Designing an antibody Fv against a macadamia NAC domain protein

The target is NAC domain-containing protein 2-like isoform X1 from Macadamia integrifolia, possibly just one domain of it.

Target sequence: MDRGKEVKVSIPDLPGVRFRPDDCEVLYFLKDKLLGRLELPPGLIQENIDPYIYDPMELPKGDGFKRDKKAFFFTNKKENQTTKDGFWGHTTTEHIFDHDHILGLKKELVFSWAIQNQIIKTNWVSHEYSISPAIFSDEERRSIGEKIESYVVCGIHYKFVDPYDMSDEE

The site spans loops, helices and strands, mixing lysines and arginines with aromatic side chains.

Starting Fv: VH: QVQLVQSGAEVKKPGASVKVSCKASGYTFTNADIQWVRQAPGQGLEWMGEIFPLFDDTEYTENFKDRVTMTRDTSTSTVYMELSSLRSEDTAVYYCARVIFTDDYLDYADVWGQGTLVTVSS VL: DIQMTQSPSSLSASVGDRVTITCGASENIKDDLNWYQQKPGKAPKLLIYGADNLEDGVPSRFSGSGSGTDFTLTISSLQPEDFATYYCQNTGAIPYTFGQGTKVEIK

Computed backbone of the complex, before any changes:
């Protein structure tokens, strides 16, 4: 039942070991970050790059992307996620639970090129994680403030799409 | 019908280099990795490395990193594996394989090339 | 590097037998383990990915189980076409090492 929680002890200081947090683990990292107690090796979740202002091909992704096929970023929510040549469009939102408790939300965003009045959907995906205020104590909420609502983790990856599974109609 | 078609068998002398090609068809070339795996006669499978064609990103097993180079040509949907400073121990069948990777971090080789025999003999 | 140890290295079995092959990882690799079948002179063929997911087109007599460090491939009723060598592969850490193989032979 809870086998996935202990598997993250081997953080990527060891060559070749993948950084593969599940949805709950990502949200717990965000919680610890907001409480000022996150202890991860530098570069596993990048802090000083806003992933949403880059065309995905140009986004600096670090060594994690090469190993994990996914790069993670702490950033702030934006209302408009437009880049030089395109935009990130929201597709779905999913509630993430730890047992019976809501932990947060997971949004999926897909990058599209906006070229010559055409919109061209790509396979670039962002999973954007927002933490629920309900998991904090009243004291913690007062201490952190509005960042609970605005600070997120994004995981950016290129989604495989089998050419023979390209039914994108209704 | 996804297909990986490799170049033909090679005979090389010790100290030479070999370059094996792997041409992909039936899928979007930049959507998946290609890994290389070799198999010496009568032996098991040995993972050599992989390339992600979208970015020309590579990962190599430590044993090979000084001798192996993987490259790609997106215009021909072809990956190349070059192994230099060949020794007799490098005699093997060399396979390329398409690697699927999923949102939940599963990686697996679902389609394999037919293999390329490389023989290193003096 | 993660070492993958298969057991047994070979076995003899009859058509209809239940066959069990194990694979042990030197470190915890969660569910990041694949199983392949290889017949002489042929490329490997994927059977199971992510420890227990059956690849499309693979007969349901094949199943995988396990997590962490201990994994099992089971063939519930061996068929004539199942005489081959079976390999597990780690995908939890680079390099994505294979087990040494298990050869399944006619009794």
């Amino acid at each position: 039942m809870d086998r996935g929680k202990e598997v993250k002890v081997s953080i990527p200081d060891l060559p070749g070991v993948r950084f593969r947090p599940d949805d709950c683990e990502v949200l717990y990292f965000l919680k610890d970050k907001l409480l000022g107690r996150l202890e991860l090796p530098p570069g596993l979740i990048q802090e000083n790059i806003d992933p949403y202002i880059y065309d995905p091909m140009e986004l600096p992704k670090g060594d994690g992307f090469k190993r994990d096929k996914k790069a993670f970023f702490f950033t702030n929510k934006k209302e408009n996620q437009t880049t030089k040549d395109g935009f990130w469009g929201h597709t779905t939102t999913e509630h993430i639970f730890d047992h019976d408790h809501i932990l947060g939300l997971k949004k999926e965003l897909v990058f599209s090129w906006a070229i010559q009045n055409q919109i061209i959907k790509t396979n670039w995906v962002s999973h954007e994680y927002s933490i629920s205020p309900a998991i904090f104590s009243d004291e913690e909420r007062r201490s952190i403030g509005e960042k609970i609502e605005s600070y997120v983790v994004c995981g950016i990856h290129y989604k495989f799409v089998d050419p023979y599974d390209m039914s994108d109609e209704e | 019908q996804v297909q990986l078609v490799q170049s033909g068998a090679e005979v090389k002398k010790p100290g030479a280099s070999v370059k094996v090609s792997c041409k992909a068809s039936g899928y979007t070339f930049t959507n998946a990795d290609i890994q290389w795996v070799r198999q010496a006669p009568g032996q098991g499978l040995e993972w050599m490395g992989e390339i992600f064609p979208l970015f020309d990103d590579t990962e190599y097993t430590e044993n090979f990193k000084d001798r192996v180079t993987m490259t790609r040509d997106t215009s021909t949907s072809t990956v190349y594996m070059e192994l230099s400073s060949l020794r007799s121990e490098d005699t093997a069948v060399y396979y390329c394989a398409r690697v699927i990777f999923t949102d939940d971090y599963l990686d697996y080789a679902d389609v394999w090339g037919q293999g390329t025999l490389v023989t290193v003999s003096s | 590097d993660i070492q993958m140890t298969q057991s047994p290295s070979s076995l003899s079995a009859s058509v209809g037998d239940r066959v069990t092959i194990t694979c042990g990882a030197s470190e915890n690799i969660k569910d990041d383990l694949n199983w392949y079948q290889q017949k002489p002179g042929k490329a490997p063929k994927l059977l199971i990915y992510g420890a227990d997911n059956l690849e499309d087109g693979v007969p349901s007599r094949f199943s995988g189980s396990g997590s962490g460090t201990d994994f099992t491939l089971t063939i519930s009723s061996l068929q004539p076409e199942d005489f081959a060598t079976y390999y597990c592969q780690n995908t939890g850490a680079i390099p994505y090492t294979f087990g040494q193989g298990t050869k399944v032979e006619i009794k």

Every structure and binding effect described here is predicted by computation, not measured. Numbering runs sequentially along each chain. Residues marked heavy or light are the antibody's, and all others are the target's. Each candidate is compared with its parent, the best design so far.

1. Does heavy Y105G, in CDR-H3, reduce binding? No, predicted binding increases, and this candidate becomes the parent. Tyrosine lies against Arg20 and Lys70 and hydrogen-bonds to Pro21's backbone, while glycine keeps only their shared backbone bond to Arg18. Removing the ring may let the loop settle: heavy Asp104 gains a backbone bond to Arg20, and heavy Asp107 switches its salt bridge from Arg18 to Lys69.

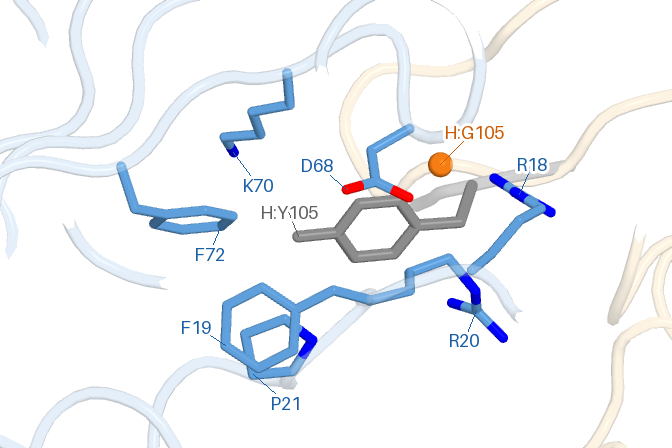
Heavy Y105G near Arg18, Arg20, Pro21 and Lys70, with the old side chain gray, the new one orange and target residues blue. Dashes in these pictures mark polar contacts in a single prediction; a bond that most other predictions lack is treated as absent in the text.

2. If we make light I94F, in CDR-L3, do we lose affinity? Yes, predicted affinity falls. Phenylalanine touches Lys66 as well as Arg67, but isoleucine's backbone hydrogen bond to Gly16 disappears, as does heavy Asp107's salt bridge. The extra packing apparently cannot repay those losses.

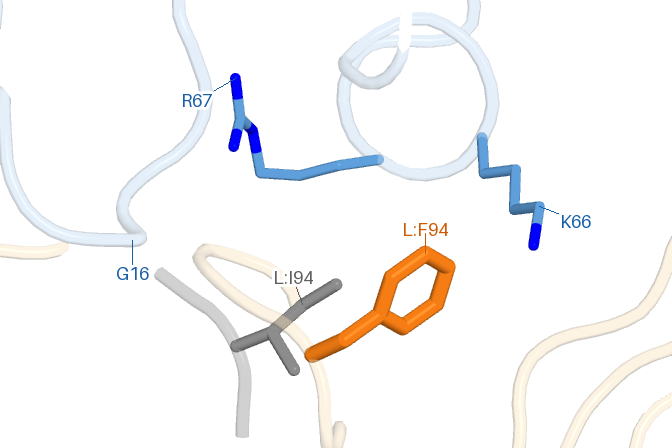
Light I94F near Gly16, Lys66 and Arg67.

3. What happens when heavy I100G and D107L, in CDR-H3, accompany light I94F? Predicted affinity rises, and all three carry forward. Heavy Gly100 gives up most of isoleucine's contact with Phe160. Heavy Leu107 trades the Lys69 salt bridge for packing on Arg18 and Lys69, whose long stems offer nonpolar surface. Light Phe94 now preserves the Gly16 bond. Since I94F alone loses ground, the gain probably depends on one or both heavy mutations.

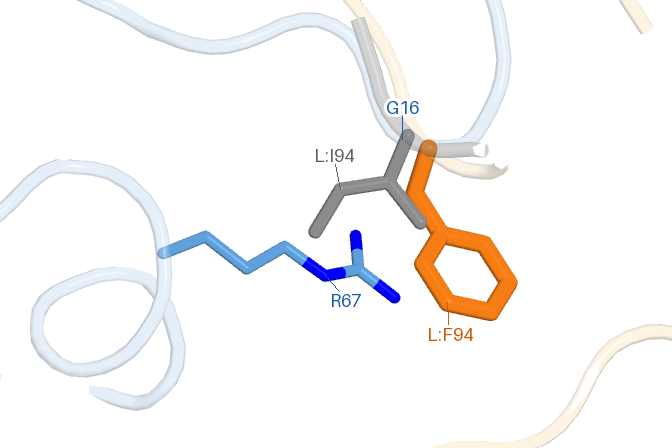
Light I94F near Gly16 and Arg67.

4. Can a candidate with heavy G105W, light I29L and light A93S out-bind the parent? No, it is predicted to fall far short. Tryptophan adds contacts with Arg20, Lys69, Lys70, His157 and Phe160, but the pose shifts and heavy Ala32 and Arg98 leave Phe160. Light position 29, in CDR-L1, stays off the target, and light 93 still touches Val17. The bulky ring is a plausible, unisolated cause.

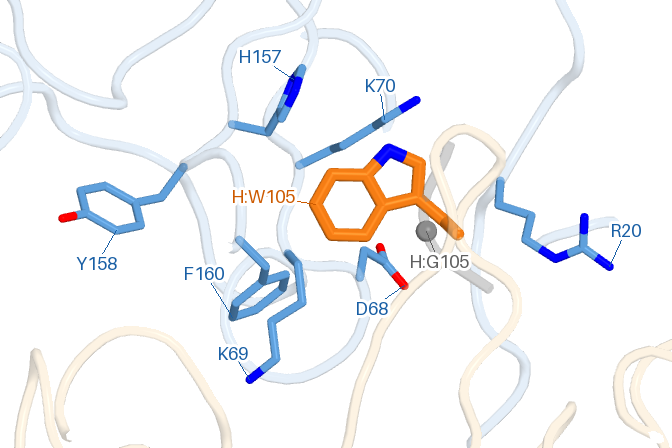
Heavy G105W near Arg20, Lys69, Lys70, His157 and Phe160.

5. Do heavy F52N and F55I, in CDR-H2, with light A93L improve complementarity? No, predicted binding worsens sharply. Both phenylalanines rest on Lys66, and heavy Phe55 also meets Phe65; neither replacement holds a steady contact. Light Leu93 adds Gly16 to its Val17 contact, seemingly little compensation for losing the rings.

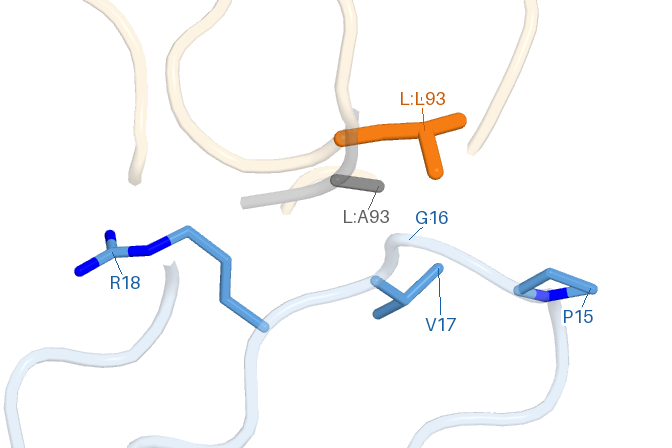
Light A93L near Gly16 and Val17.

6. Do heavy D33W (CDR-H1), heavy F101W (CDR-H3) and light K30Q (CDR-L1) reduce binding? Yes, modelled binding drops. Heavy Trp33 replaces a Lys69 salt bridge with packing on Lys66 and Lys69. Heavy Trp101 bonds to Tyr158's backbone but lets go of Lys69 and Lys159. Light Gln30 touches Val9, forfeiting the Glu25 salt bridge and a bond to Arg20's backbone. The lost charge pairs may explain the decline.

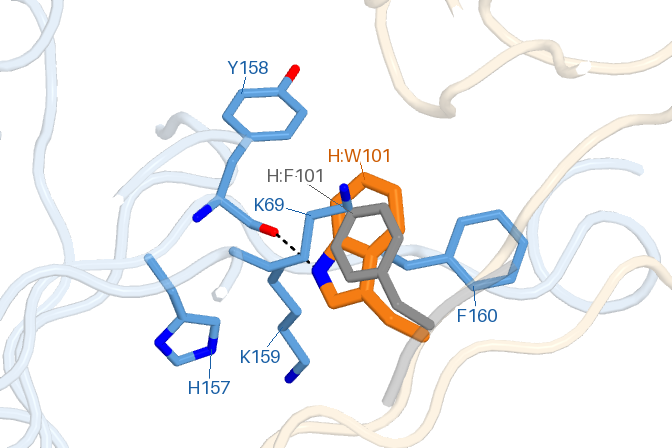
Heavy F101W near Lys69, Tyr158, Lys159 and Phe160.

7. If we make heavy F101V, D104Q and G105Y, all in CDR-H3, do we lose affinity? Yes, computed affinity falls. Valine keeps Lys69 and Phe160 but no longer reaches Tyr158 or Lys159. Glutamine retains the backbone bond to Arg20 without aspartate's salt bridge. Tyrosine adds packing and hydrogen bonds to Lys70 and His157, yet, as with tryptophan here, heavy Ala32 and Arg98 lose Phe160.

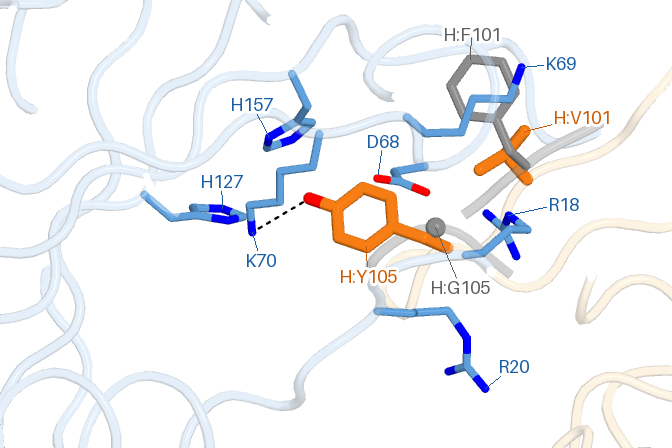
Heavy G105Y and F101V near Arg20, Lys69, Lys70 and His157.

8. What happens when heavy D104I, L107F and D110V enter CDR-H3? Predicted affinity falls. Isoleucine keeps the backbone bond to Arg20 but cannot form the salt bridge. Phenylalanine holds Arg18 while losing leucine's Lys69 contact, and valine loses a marginal touch on Phe160. Making the loop more hydrophobic does not appear to be enough.

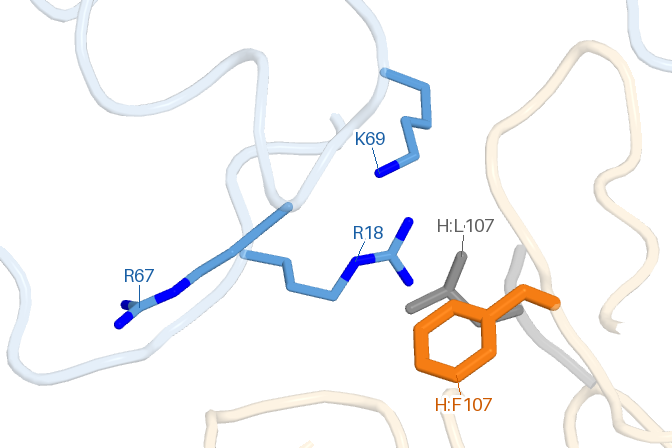
Heavy L107F near Arg18, Arg67 and Lys69.

9. Can heavy T28V (CDR-H1), heavy D103Y (CDR-H3) and light F94Q together out-bind the parent? No, the prediction is far worse. Valine lacks the hydroxyl that bonds to Asp162, and glutamine keeps the Gly16 backbone bond but sheds the ring's packing on Gly16 and Arg67. Tyrosine extends beyond Lys159 to Glu108, His127 and His157. The pose shifts, perhaps to accommodate that reach.

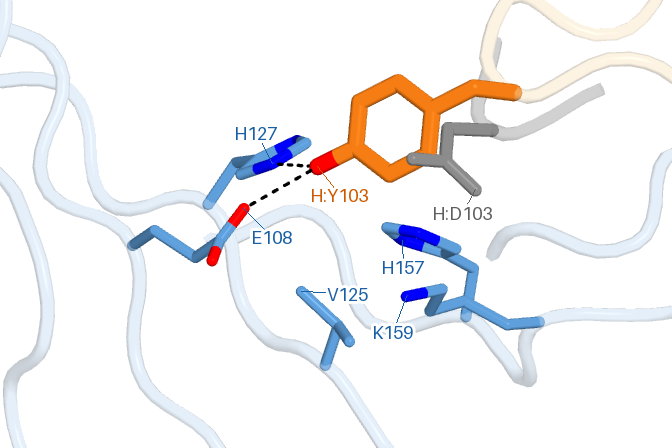
Heavy D103Y near Glu108, His127, His157 and Lys159.

10. Do heavy V99I and G105L, in CDR-H3, with light Y96D, in CDR-L3, improve complementarity? Yes, predicted binding improves, giving a new parent. Leucine keeps the Arg18 backbone bond and nestles against Arg20, Lys69 and Lys70, perhaps fitting where rings fit poorly. Aspartate exchanges tyrosine's Arg18 packing for a salt bridge to Arg67, which heavy Glu50 also engages. Heavy position 99 still only grazes Phe160. No single mutation can be credited.

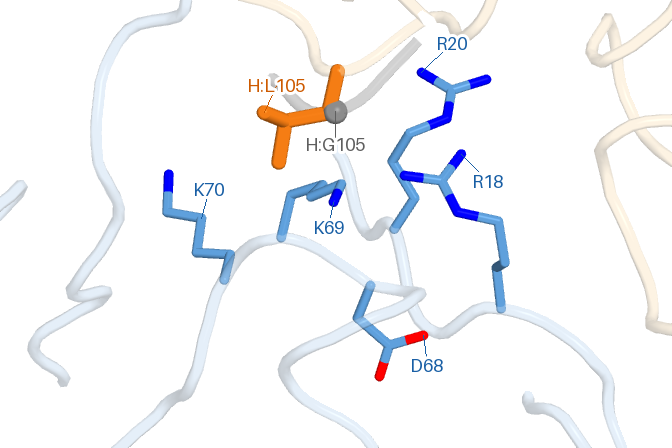
Heavy G105L near Arg18, Arg20, Lys69 and Lys70.

11. Do heavy D33Y, G100L and D104S reduce binding? Yes, expected binding weakens. Tyrosine touches Lys69 without aspartate's salt bridge, leucine firms up contact with Phe160, and serine preserves the Arg20 backbone bond. Heavy Glu50 moves from Arg67 to Lys69. Again, added packing may not make up for lost negative charge.

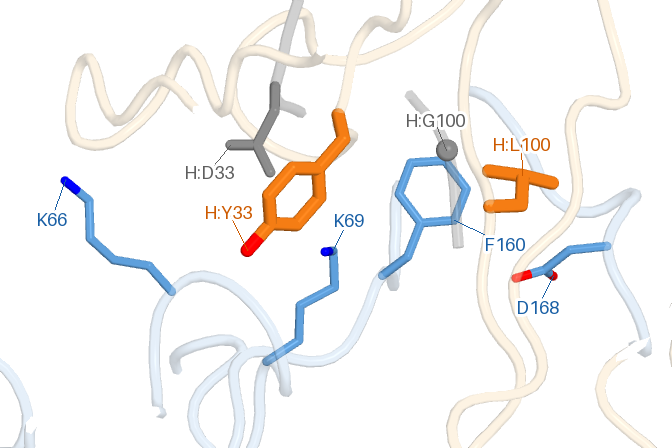
Heavy D33Y and G100L near Lys66, Lys69 and Phe160.

12. If we make heavy F52Y, do we lose affinity? No, predicted affinity is about the same, and the parent stays. Either ring lies against Lys66 and Arg67, so the hydroxyl seems to add little. Heavy Thr28's bond to Asp162 lapses without evident cost.

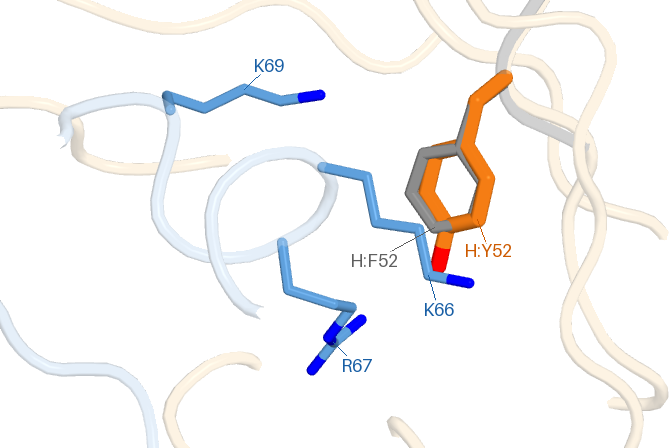
Heavy F52Y near Lys66, Arg67 and Lys69.

13. What happens when light E27L is introduced into CDR-L1? Computed affinity holds roughly steady, and the parent is retained. Glutamate touches Leu14, whereas leucine finds no steady partner, suggesting that this contact matters little.

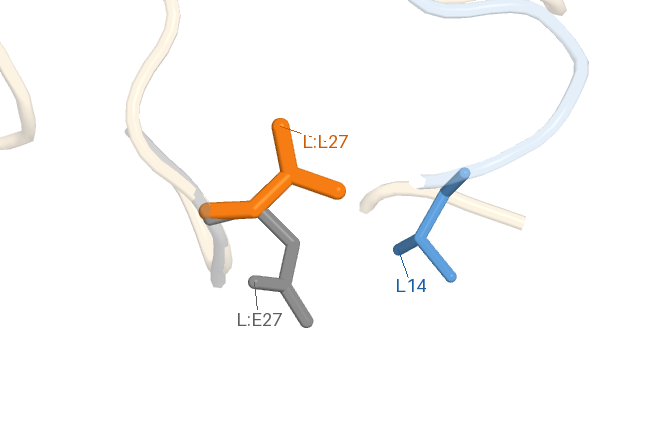
Light E27L near Leu14.

14. Can heavy F55L, heavy L105Y and light F94L together out-bind the parent? No, predicted binding is much weaker. Heavy Leu55 keeps Phe65 but swaps Lys66 for Met57, and heavy Phe52's packing and heavy Asp57's salt bridge on Lys66 also go. Heavy Tyr105 loses Lys69, and light Leu94 loses the Gly16 bond. Several anchors seem to loosen at once.

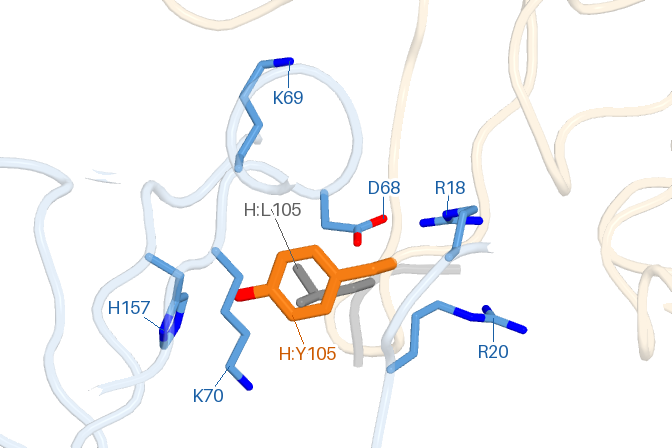
Heavy L105Y near Arg18, Arg20, Lys69 and Lys70.

15. Do heavy F52S and light G92S and F94Y improve complementarity? No, modelled binding worsens. Heavy Ser52 abandons Lys66 and Arg67. In CDR-L3, light Ser92 keeps glycine's backbone bond to Arg18, while light Tyr94 holds Arg67 but loses the Gly16 bond. Either loss could contribute.

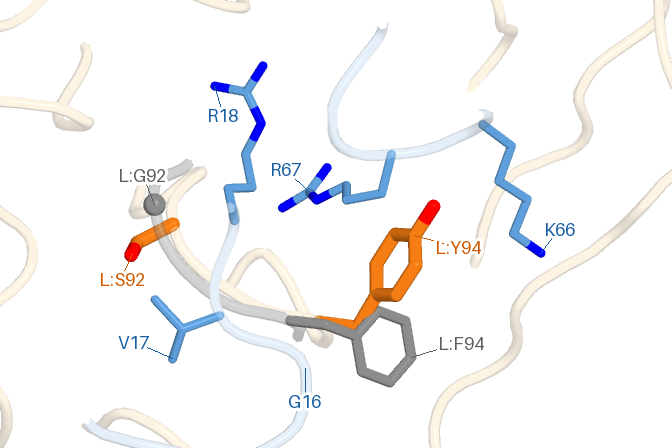
Light G92S and F94Y near Gly16, Arg18 and Arg67.

Candidate 10 is the best overall, with a confidently modelled interface and far better predicted binding than the start. It carries heavy V99I, I100G, Y105L and D107L, plus light I94F and Y96D.

Final Fv: VH: QVQLVQSGAEVKKPGASVKVSCKASGYTFTNADIQWVRQAPGQGLEWMGEIFPLFDDTEYTENFKDRVTMTRDTSTSTVYMELSSLRSEDTAVYYCARIGFTDDLLLYADVWGQGTLVTVSS VL: DIQMTQSPSSLSASVGDRVTITCGASENIKDDLNWYQQKPGKAPKLLIYGADNLEDGVPSRFSGSGSGTDFTLTISSLQPEDFATYYCQNTGAFPDTFGQGTKVEIK

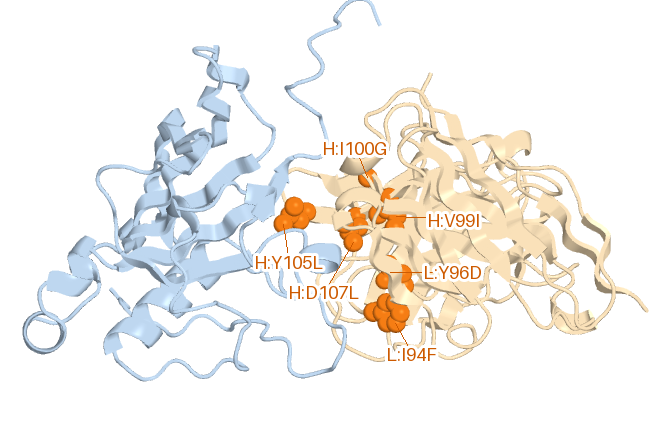
The final complex, with the target pale blue, the binder pale orange and side chains that differ from the start as orange spheres.

The predictions favor meeting this target's basic residues with acidic partners: heavy Asp33 for Lys69, heavy Asp57 and Glu59 for Lys66, heavy Glu50 and light Asp96 for Arg67, and light Asp31 and Asp32 around Arg18 and Arg20. Light Lys30 supplies the opposite charge for Glu25.

They also favor rings at heavy 52 and 55 over Phe65, Lys66 and Arg67, phenylalanine at heavy 101 against Tyr158 through Phe160, and leucines at heavy 105 and 107 along the arginine and lysine stems. Backbone bonds to Gly16, Arg18 and Arg20 complete the interface, and light Phe94 suits it when its Gly16 bond survives.

Most of these preferences are inferred from combined mutations. With that caution, the predictions argue against aromatics at heavy 105, small polar residues at heavy 52, and trading heavy Asp33's charge for bulk.